The target is subunit C of the Na(+)-translocating NADH-quinone reductase from Pseudomonas, possibly a single domain of it.

Target sequence: MTDVHGLVAGSVPAEQFDLLLEGTDIRGVKVSAALKLHLVNGLTPKEACEQTGADRSQFSLRLKSIRIVNDRVARLVKFYAIA

Starting nanobody binder, numbered sequentially along the chain: QVQLVESGGGSVQAGGSLRLSCAASGNISSFNLIGWFRQAPGKEREGVAALYIEVGYPYYADSVKGRFTVSLDNAKNTVYLQMNSLKPEDTALYYCAASKNKGVSSSLSEEDYDYWGQGTQVTVSA

Co-folded model of the target and the binder:
Amino acid sequence: MTDVHGLVAGSVPAEQFDLLLEGTDIRGVKVSAALKLHLVNGLTPKEACEQTGADRSQFSLRLKSIRIVNDRVARLVKFYAIA
Amino acid sequence: QVQLVESGGGSVQAGGSLRLSCAASGNISSFNLIGWFRQAPGKEREGVAALYIEVGYPYYADSVKGRFTVSLDNAKNTVYLQMNSLKPEDTALYYCAASKNKGVSSSLSEEDYDYWGQGTQVTVSA
């Protein structure tokens, strides 16, 4: 069963993160860096925001945006998969 | 066993520059985090700078921000610490350290680093 919760902190390859970010309207440098540190490097939301200066409420909002894009991509995989 | 070897230490006058190198015997891309620490006489060892290897994101202690730059040369398997505008307060033994832990809550905390070099001395005269 696929993981319907999507992205596990620390387990997301940087290339996957970059592609997911492109599917959002997120443009803030600090919040983008914080999201990347969280999903790619495994920092907690608190630590990622502290290290980047990102706003914690914006981080939470934008993390949901990333997860929505990821869910949409996961549902699309069957149309691009090669047997 | 992974070994970290620092080099580039020495003596310099205040306002000068030095570049420290941290060469890894294994694949440096296998680490989540590379950090630089320093210990001045009579003081506790403190984190100076860190680099999240996969994403290339640096983090700096407030005392060195704007003066020090950490960077990676993946081809040479080496992390650098460029130290500019050096002050006598920067005099210390500088250590390279590494972590594979993806749950690190702070990049400048010694307890999150499992691999340590032996240190290189930096001396900044007034």
């Amino acid at each position: 069963m696929t993981d319907v919760h999507g992205l596990v902190a620390g387990s997301v390859p940087a290339e996957q993160f970059d592609l997911l970010l492109e599917g959002t309207d997120i443009r803030g440098v600090k919040v983008s860096a914080a999201l990347k540190l969280h999903l790619v490097n495994g920092l907690t939301p608190k630590e990622a925001c502290e290290q980047t200066g990102a706003d914690r409420s914006q981080f939470s909002l934008r993390l949901k945006s990333i997860r929505i894009v990821n869910d949409r991509v996961a549902r699309l995989v069957k149309f691009y998969a090669i047997a | 066993q992974v070994q970290l070897v620092e080099s580039g230490g020495g003596s310099v006058q205040a306002g000068g520059s030095l570049r420290l190198s941290c060469a890894a015997s294994g694949n440096i891309s296998s680490f989540n985090l590379i950090g630089w620490f320093r210990q001045a006489p009579g003081k506790e060892r403190e984190g100076v700078a860190a680099l999240y290897i996969e994403v290339g994101y640096p983090y700096y202690a407030d005392s060195v921000k704007g003066r020090f730059t950490v960077s990676l040369d993946n081809a040479k398997n080496t992390v650098y610490l460029q130290m500019n505008s050096l002050k006598p307060e920067d005099t210390a033994l500088y250590y390279c350290a590494a972590s594979k832990n993806k749950g690190v809550s702070s990049s400048l905390s010694e307890e999150d680093y499992d691999y340590w070099g032996q240190g290189t001395q930096v001396t900044v005269s007034a």

All structures and outcomes here come from computation, and none from measurement.

## Variant 1: position 56

The binder's Gly56, in CDR2, has no steady contact with the target. How does aspartate in its place affect the thermodynamic favourability of binding?

Prediction: Favourability goes down sharply, and the model finds no reliable binding arrangement. Contacts do not explain this, though the loop in this design may depend on glycine's flexibility. The starting sequence remains the working design.

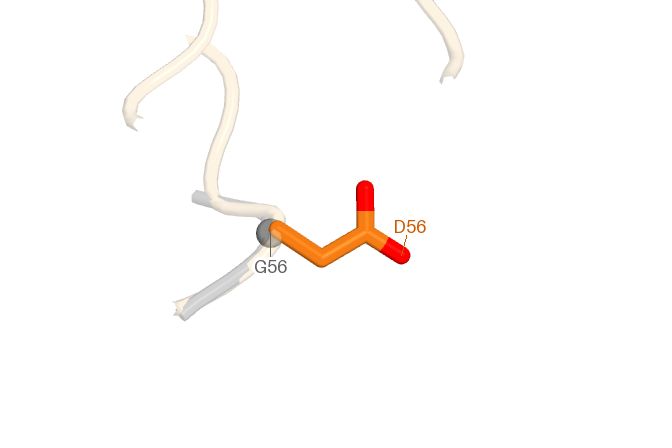
Aspartate in place of Gly56, overlaid on the working design's pose with no target residue near enough to draw; close-ups show old side chains gray, new ones orange and target residues blue. Dashes in these pictures mark polar contacts in a single prediction; some don't hold up in repeat predictions, and the text doesn't count them.

## Variant 2: position 54

The binder's Glu54, in CDR2, hydrogen-bonds to the backbone of target Ala14 and rests against Ala14 and Val40. Could glycine in its place give a tighter hold?

Prediction: No, the modelled hold is looser, and the binder's placement becomes uncertain. This design may need the anchoring that glutamate supplies, so Glu54 stays.

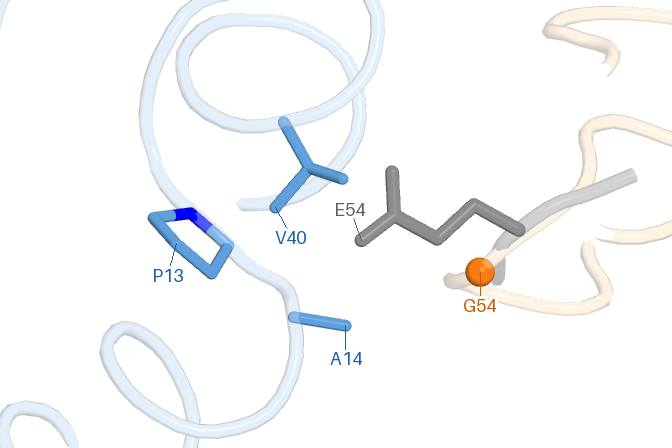
Glycine in place of Glu54, beside target Pro13, Ala14 and Val40.

## Variant 3: position 54

With methionine in place of the binder's Glu54, the partner of target Ala14 and Val40, is binding stronger or weaker?

Prediction: Much weaker, with no dependable modelled complex. Methionine is similarly long but cannot reproduce the carboxylate's hydrogen bond, which may matter in this design. The change is dropped.

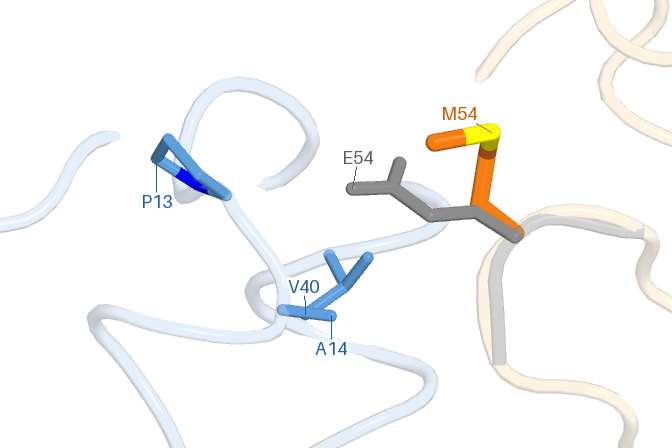
Methionine in place of Glu54, overlaid on the working design's pose near target Pro13, Ala14 and Val40.

## Variant 4: position 59

The binder's Tyr59, in CDR2, lies against target Gln51. Is aspartate in its place enhancing, neutral or detrimental to affinity?

Prediction: Detrimental, and the model cannot place the binder with confidence. A short, charged side chain probably cannot cover Gln51 as a broad ring does. Tyr59 stays.

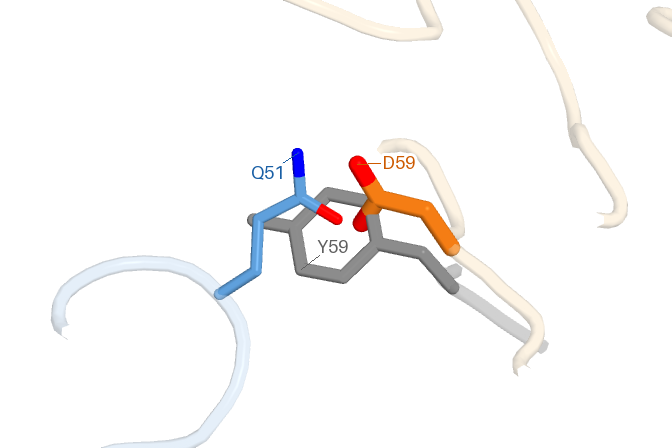
Aspartate in place of Tyr59, beside target Gln51.

## Variant 5: position 59

What does glutamine in place of the binder's Tyr59, the ring against target Gln51, do to the favourability of binding?

Prediction: It falls steeply, again without a trustworthy pose. Glutamine is longer than aspartate and uncharged, so the likelier problem in both variants is the missing ring. The working design is unchanged.

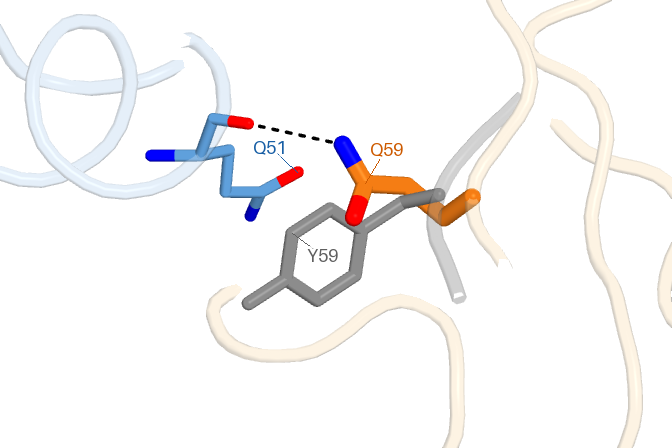
Glutamine in place of Tyr59, beside target Gln51.

## Variant 6: positions 52, 55 and 103

This variant has asparagine in place of Tyr52 and lysine in place of Val55 in CDR2, plus arginine in place of Gly103 in CDR3. Tyr52 contacts target Leu37, Asn41 and Leu43 and hydrogen-bonds to Gln51. Val55 meets target Lys36, Val40 and Asn41, while Gly103 grazes Gly42. Could these changes tighten the hold?

Prediction: No, the expected hold is far looser, and no clear arrangement emerges. Losing the ring or bringing positive charge near target Lys36 could be responsible, but the effects cannot be separated. None is kept.

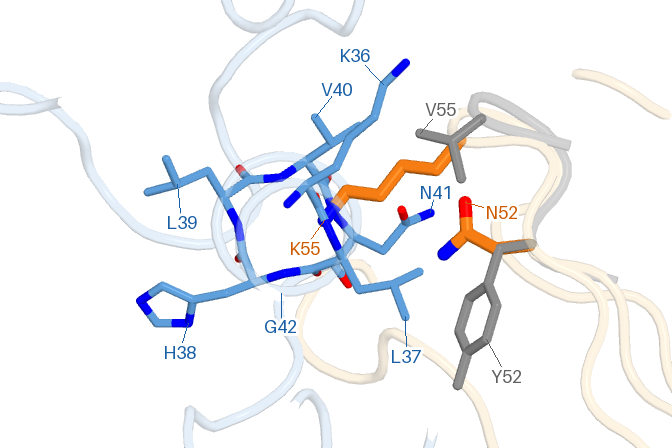
Asparagine in place of Tyr52 and lysine in place of Val55, overlaid on the working design's pose along target Lys36 to Gly42.

## Variant 7: position 55

The binder's Val55 sits against target Lys36, Val40 and Asn41. With phenylalanine in its place, is binding stronger or weaker?

Prediction: Far weaker, and the binder has no convincing position. The space beside this target helix is probably too tight for a ring. The change is discarded.

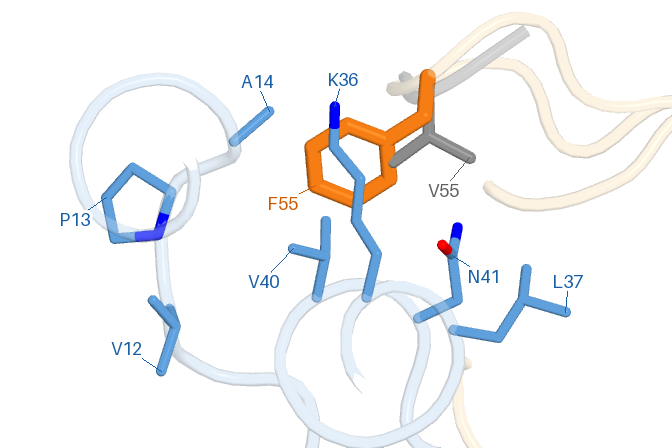
Phenylalanine in place of Val55, overlaid on the working design's pose near target Ala14, Lys36, Val40 and Asn41.

## Variant 8: positions 55, 107 and 112

Here the binder has serine in place of Val55 and, in CDR3, proline in place of Ser107 and serine in place of Asp112. Val55 touches target Lys36, Val40 and Asn41, Ser107 hydrogen-bonds to Gln51, and Asp112 has no lasting contact. Is the combination enhancing, neutral or detrimental?

Prediction: Enhancing for modelled affinity, and this becomes the working design. Ser55 still touches target Lys36 and now hydrogen-bonds to Asn41. Pro107 only brushes Gln51, and Ser112 stays off the interface. Elsewhere, binder Asn32 settles against target Asn41, and binder Ser105 gains a hydrogen bond and packing with Glu47. These polar links may outweigh the lost Ser107 bond, but no single change can be credited.

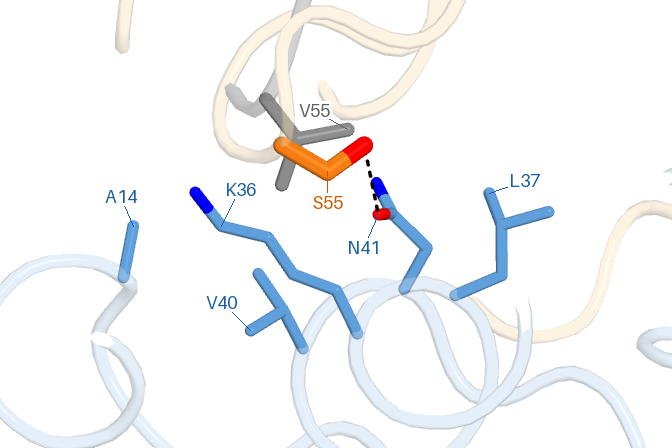
Serine in place of Val55, near target Lys36, Leu37, Val40 and Asn41.

## Variant 9: position 102

The binder's Lys102, in CDR3, hydrogen-bonds to the backbones of target Gly10 and Val40 and lies against Gly10 and Asn41. How does threonine in its place affect the favourability of binding?

Prediction: It goes down. Thr102 makes only glancing contact with target Asn41, and binder Asn32 loses a hydrogen bond and packing there too. Threonine probably cannot reach the backbone carbonyls that suit lysine's amino group. Lys102 stays.

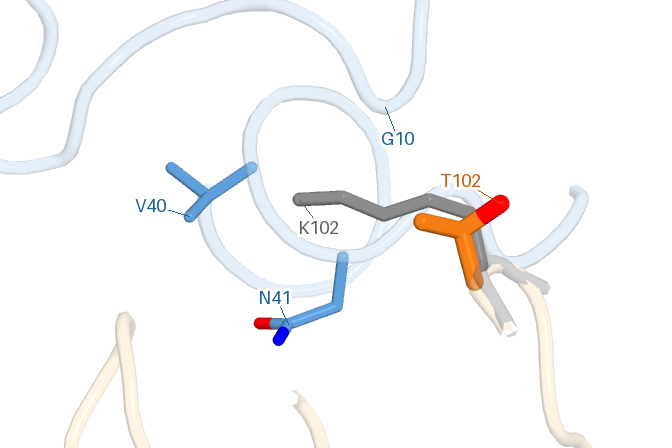
Threonine in place of Lys102, near target Gly10, Val40 and Asn41.

## Variant 10: position 55

The binder's Ser55 touches target Lys36 and hydrogen-bonds to Asn41. Could threonine in its place give a tighter hold?

Prediction: No, the computed hold is looser. Thr55 makes the same contacts, so they do not explain the loss; its extra methyl group may crowd a tight spot. Ser55 stays.

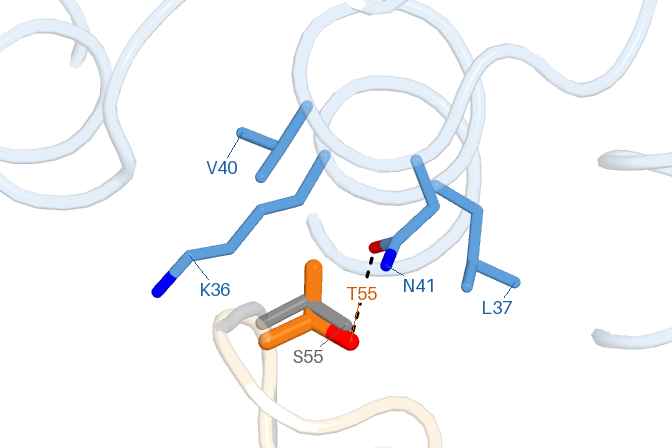
Threonine in place of Ser55, near target Lys36, Leu37, Val40 and Asn41.

## Variant 11: position 105

The binder's Ser105, in CDR3, lies against and hydrogen-bonds to target Glu47, while its backbone bonds to Gln51. With asparagine in its place, is binding stronger or weaker?

Prediction: Neither; about equal. Asn105 preserves these contacts, and binder Asn32 gains a bond to the backbone of target Asn41. Either small hydrogen-bond donor seems to suit Glu47. The working design keeps serine.

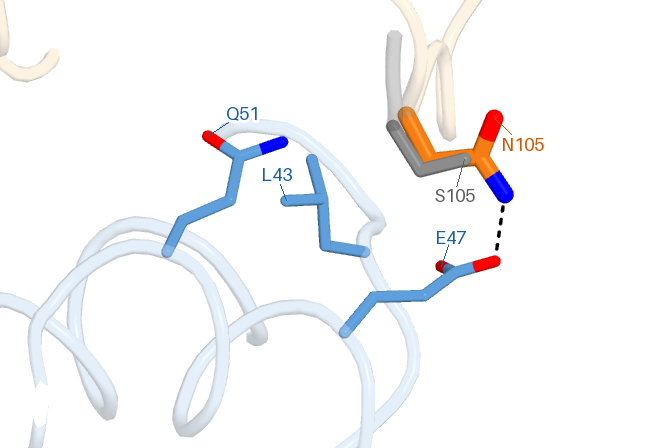
Asparagine in place of Ser105, near target Leu43, Glu47 and Gln51.

## Variant 12: position 56

The binder's Gly56, now next to Ser55, still has no steady target contact. Is aspartate in its place enhancing, neutral or detrimental to affinity?

Prediction: Enhancing, and the change is carried forward. Asp56 makes no steady contact either, but the backbone of binder Ile53 gains a hydrogen bond to target Asn41, suggesting an effect on loop shape. The same change fares badly in variant 1, so its value apparently depends on the changes from variant 8.

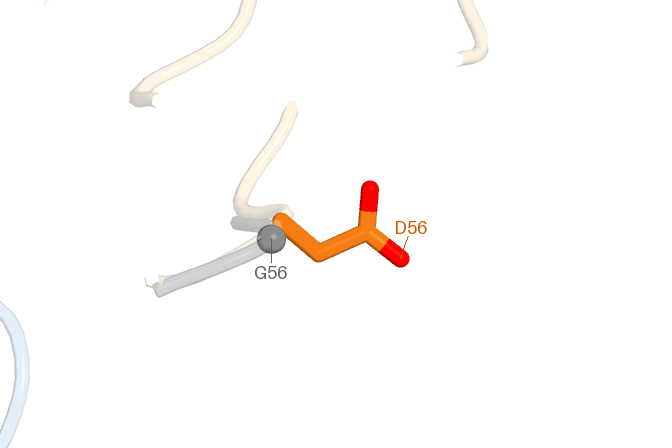
Aspartate in place of Gly56, with no target residue near enough to draw.

## Variant 13: positions 54, 104 and 105

The binder takes leucine in place of Glu54, isoleucine in place of Val104 and histidine in place of Ser105. Glu54 touches target Ala14 and bonds to its backbone, Val104 in CDR3 skims Leu43 and Gln51, and Ser105 bonds to Glu47 and Gln51. What happens to the favourability of binding?

Prediction: It drops sharply, and the binder shifts. Leu54 only grazes target Ala14, Val40 and Asn41, Ile104 brushes Glu47, and His105 has no steady contact. Target Asn41 also loses its backbone bonds from binder Ile53 and Gly103 and its packing with Lys102. The bulkier set may disrupt the polar network, though no one change can be blamed. All are dropped.

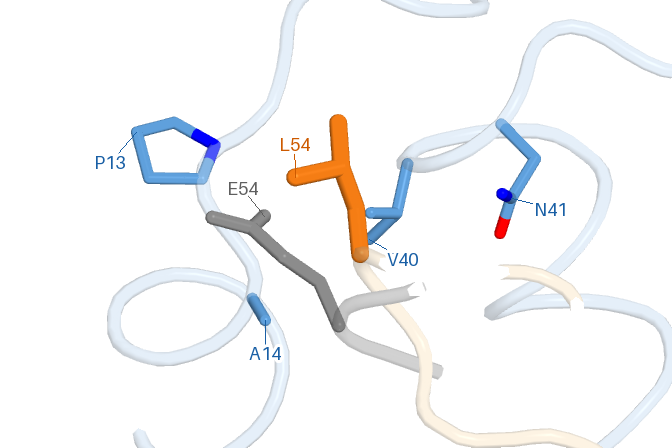
Leucine in place of Glu54, near target Pro13, Ala14, Val40 and Asn41.

## Variant 14: positions 32, 52 and 59

This variant has aspartate in place of Asn32 in CDR1 and phenylalanine in place of both Tyr52 and Tyr59. Asn32 lies against target Asn41 and bonds to its side chain and backbone. Both tyrosines touch target Gln51, and Tyr52 also bonds to it and covers Leu37, Asn41 and Leu43. Could the hold become tighter?

Prediction: No, it is expected to be much looser. Asp32 retains only side-chain bonding to Asn41. Phe52 loses Gln51 while keeping its other partners, and Phe59 still touches Gln51. Binder Ile53 loses its bond to Asn41. The missing hydrogen-bond donors are a plausible shared cause, and the working design stands.

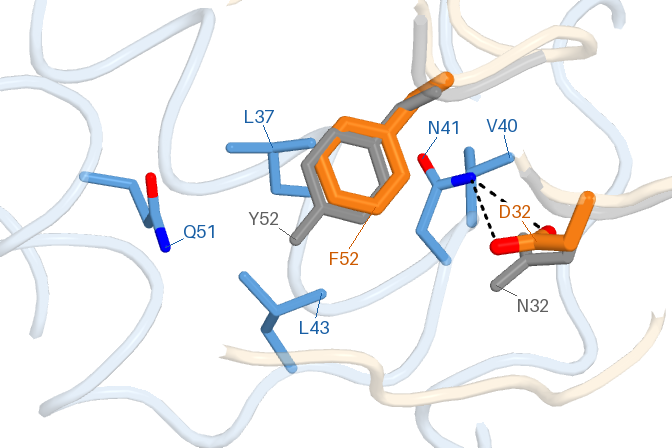
Phenylalanine in place of Tyr52 and aspartate in place of Asn32, near target Leu37, Asn41, Leu43 and Gln51.

## Variant 15: position 54

The binder's Glu54 still touches target Ala14 and bonds to its backbone, in a loop that now carries Ser55 and Asp56. With glycine in its place, is binding stronger or weaker?

Prediction: Stronger, and Gly54 joins the working design. It only lightly touches target Ala14, Lys36 and Val40, so contacts do not explain the gain. Unlike in variant 2, the loop has added bonds to target Asn41 and may no longer need glutamate as an anchor. Glycine may also restore flexibility or relieve repulsion with Asp56.

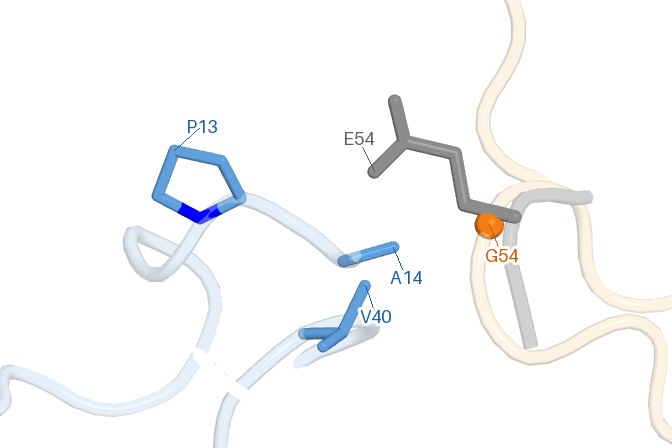
Glycine in place of Glu54, beside target Pro13, Ala14 and Val40.

## Variant 16: positions 52, 102 and 103

The binder takes serine in place of Tyr52 and glutamine in place of both Lys102 and Gly103. Tyr52 spans target Leu37, Asn41, Leu43 and Gln51, Lys102 bonds to the Gly10 and Val40 backbones, and Gly103 makes a backbone-to-backbone bond with Asn41. Is the effect enhancing, neutral or detrimental?

Prediction: Strongly detrimental to computed affinity, with no reliable pose. Altering so many supports around target Asn41 probably undoes the fit, though their shares are unknown. None of the changes is kept.

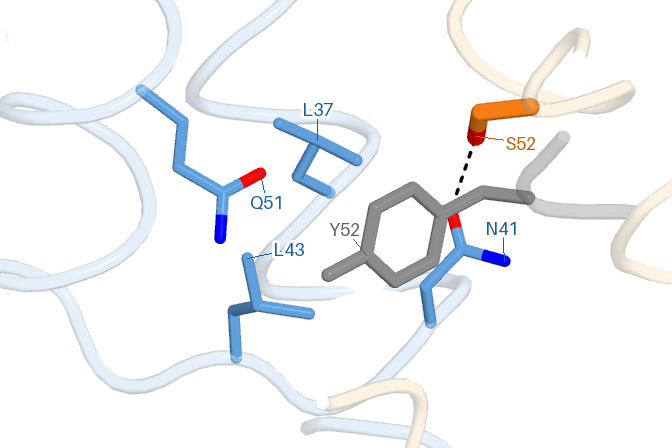
Serine in place of Tyr52, near target Leu37, Asn41, Leu43 and Gln51.

## Variant 17: position 102

The binder's Lys102 touches target Gly10 and Asn41 and bonds to the Gly10 and Val40 backbones. How does tyrosine in its place affect the favourability of binding?

Prediction: It decreases. Tyr102 still lies against Gly10 and Asn41, but the backbone bonds vanish. Together with the threonine result, this suggests that lysine's amino tip matters more than filling the space. Lys102 stays.

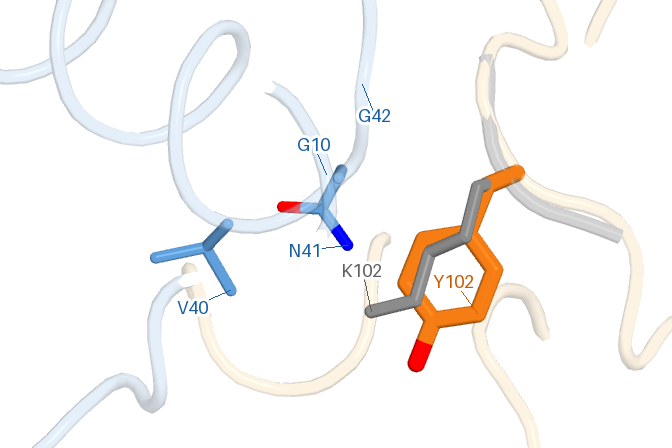
Tyrosine in place of Lys102, near target Gly10, Val40, Asn41 and Gly42.

## Variant 18: position 34

The binder's Ile34, in CDR1, has no steady target contact. Could valine in its place tighten the hold?

Prediction: No, the modelled hold stays similar. Val34 also makes no steady contact, and this conservative change probably leaves the binding surface intact. Ile34 stays.

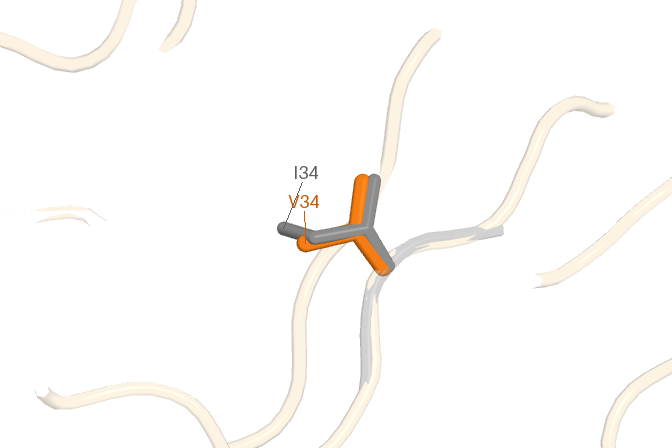
Valine in place of Ile34, with no target residue near enough to draw.

## The resulting design

Variant 15 is the best overall, carrying Gly54, Ser55, Asp56, Pro107 and Ser112. Its interface is modelled with confidence, and it is predicted to bind far better than the starting design.

Final sequence: QVQLVESGGGSVQAGGSLRLSCAASGNISSFNLIGWFRQAPGKEREGVAALYIGSDYPYYADSVKGRFTVSLDNAKNTVYLQMNSLKPEDTALYYCAASKNKGVSSPLSEESYDYWGQGTQVTVSA

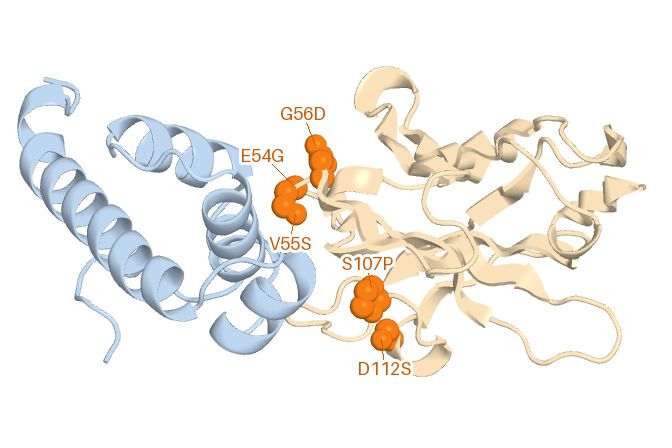
The whole final complex, with the target pale blue, the binder pale orange and side chains that differ from the start as orange spheres.

## What this target wants

The predictions favor a hydrogen-bond network around target Asn41, supplied by the binder's Asn32 and Ser55 side chains and its Ile53 and Gly103 backbones. Position 55 does best small and polar, with even threonine faring worse than serine. Position 102 favors lysine, whose long, charged side chain reaches the target's Gly10 and Val40 backbones.

Aromatic binder residues carry the packing. Tyr52 covers target Leu37 and Leu43 while bonding to Gln51, although it is only ever changed in combinations. Tyr57, never varied, lies against target Ala33, Leu37 and Thr52 and bonds to the Gln51 backbone. Position 59 favors a ring against Gln51, and position 105 accepts serine or asparagine facing target Glu47.

The predictions argue against bulk at 55, aspartate or glutamine at 59, methionine at 54 in the starting loop, and losing hydrogen bonds to target Asn41 and Gln51. They favor Gly54 and Asp56 only once Ser55, Pro107 and Ser112 are present, with Gly54 added after Asp56, so these loop positions are best judged in the context of the rest of the binder.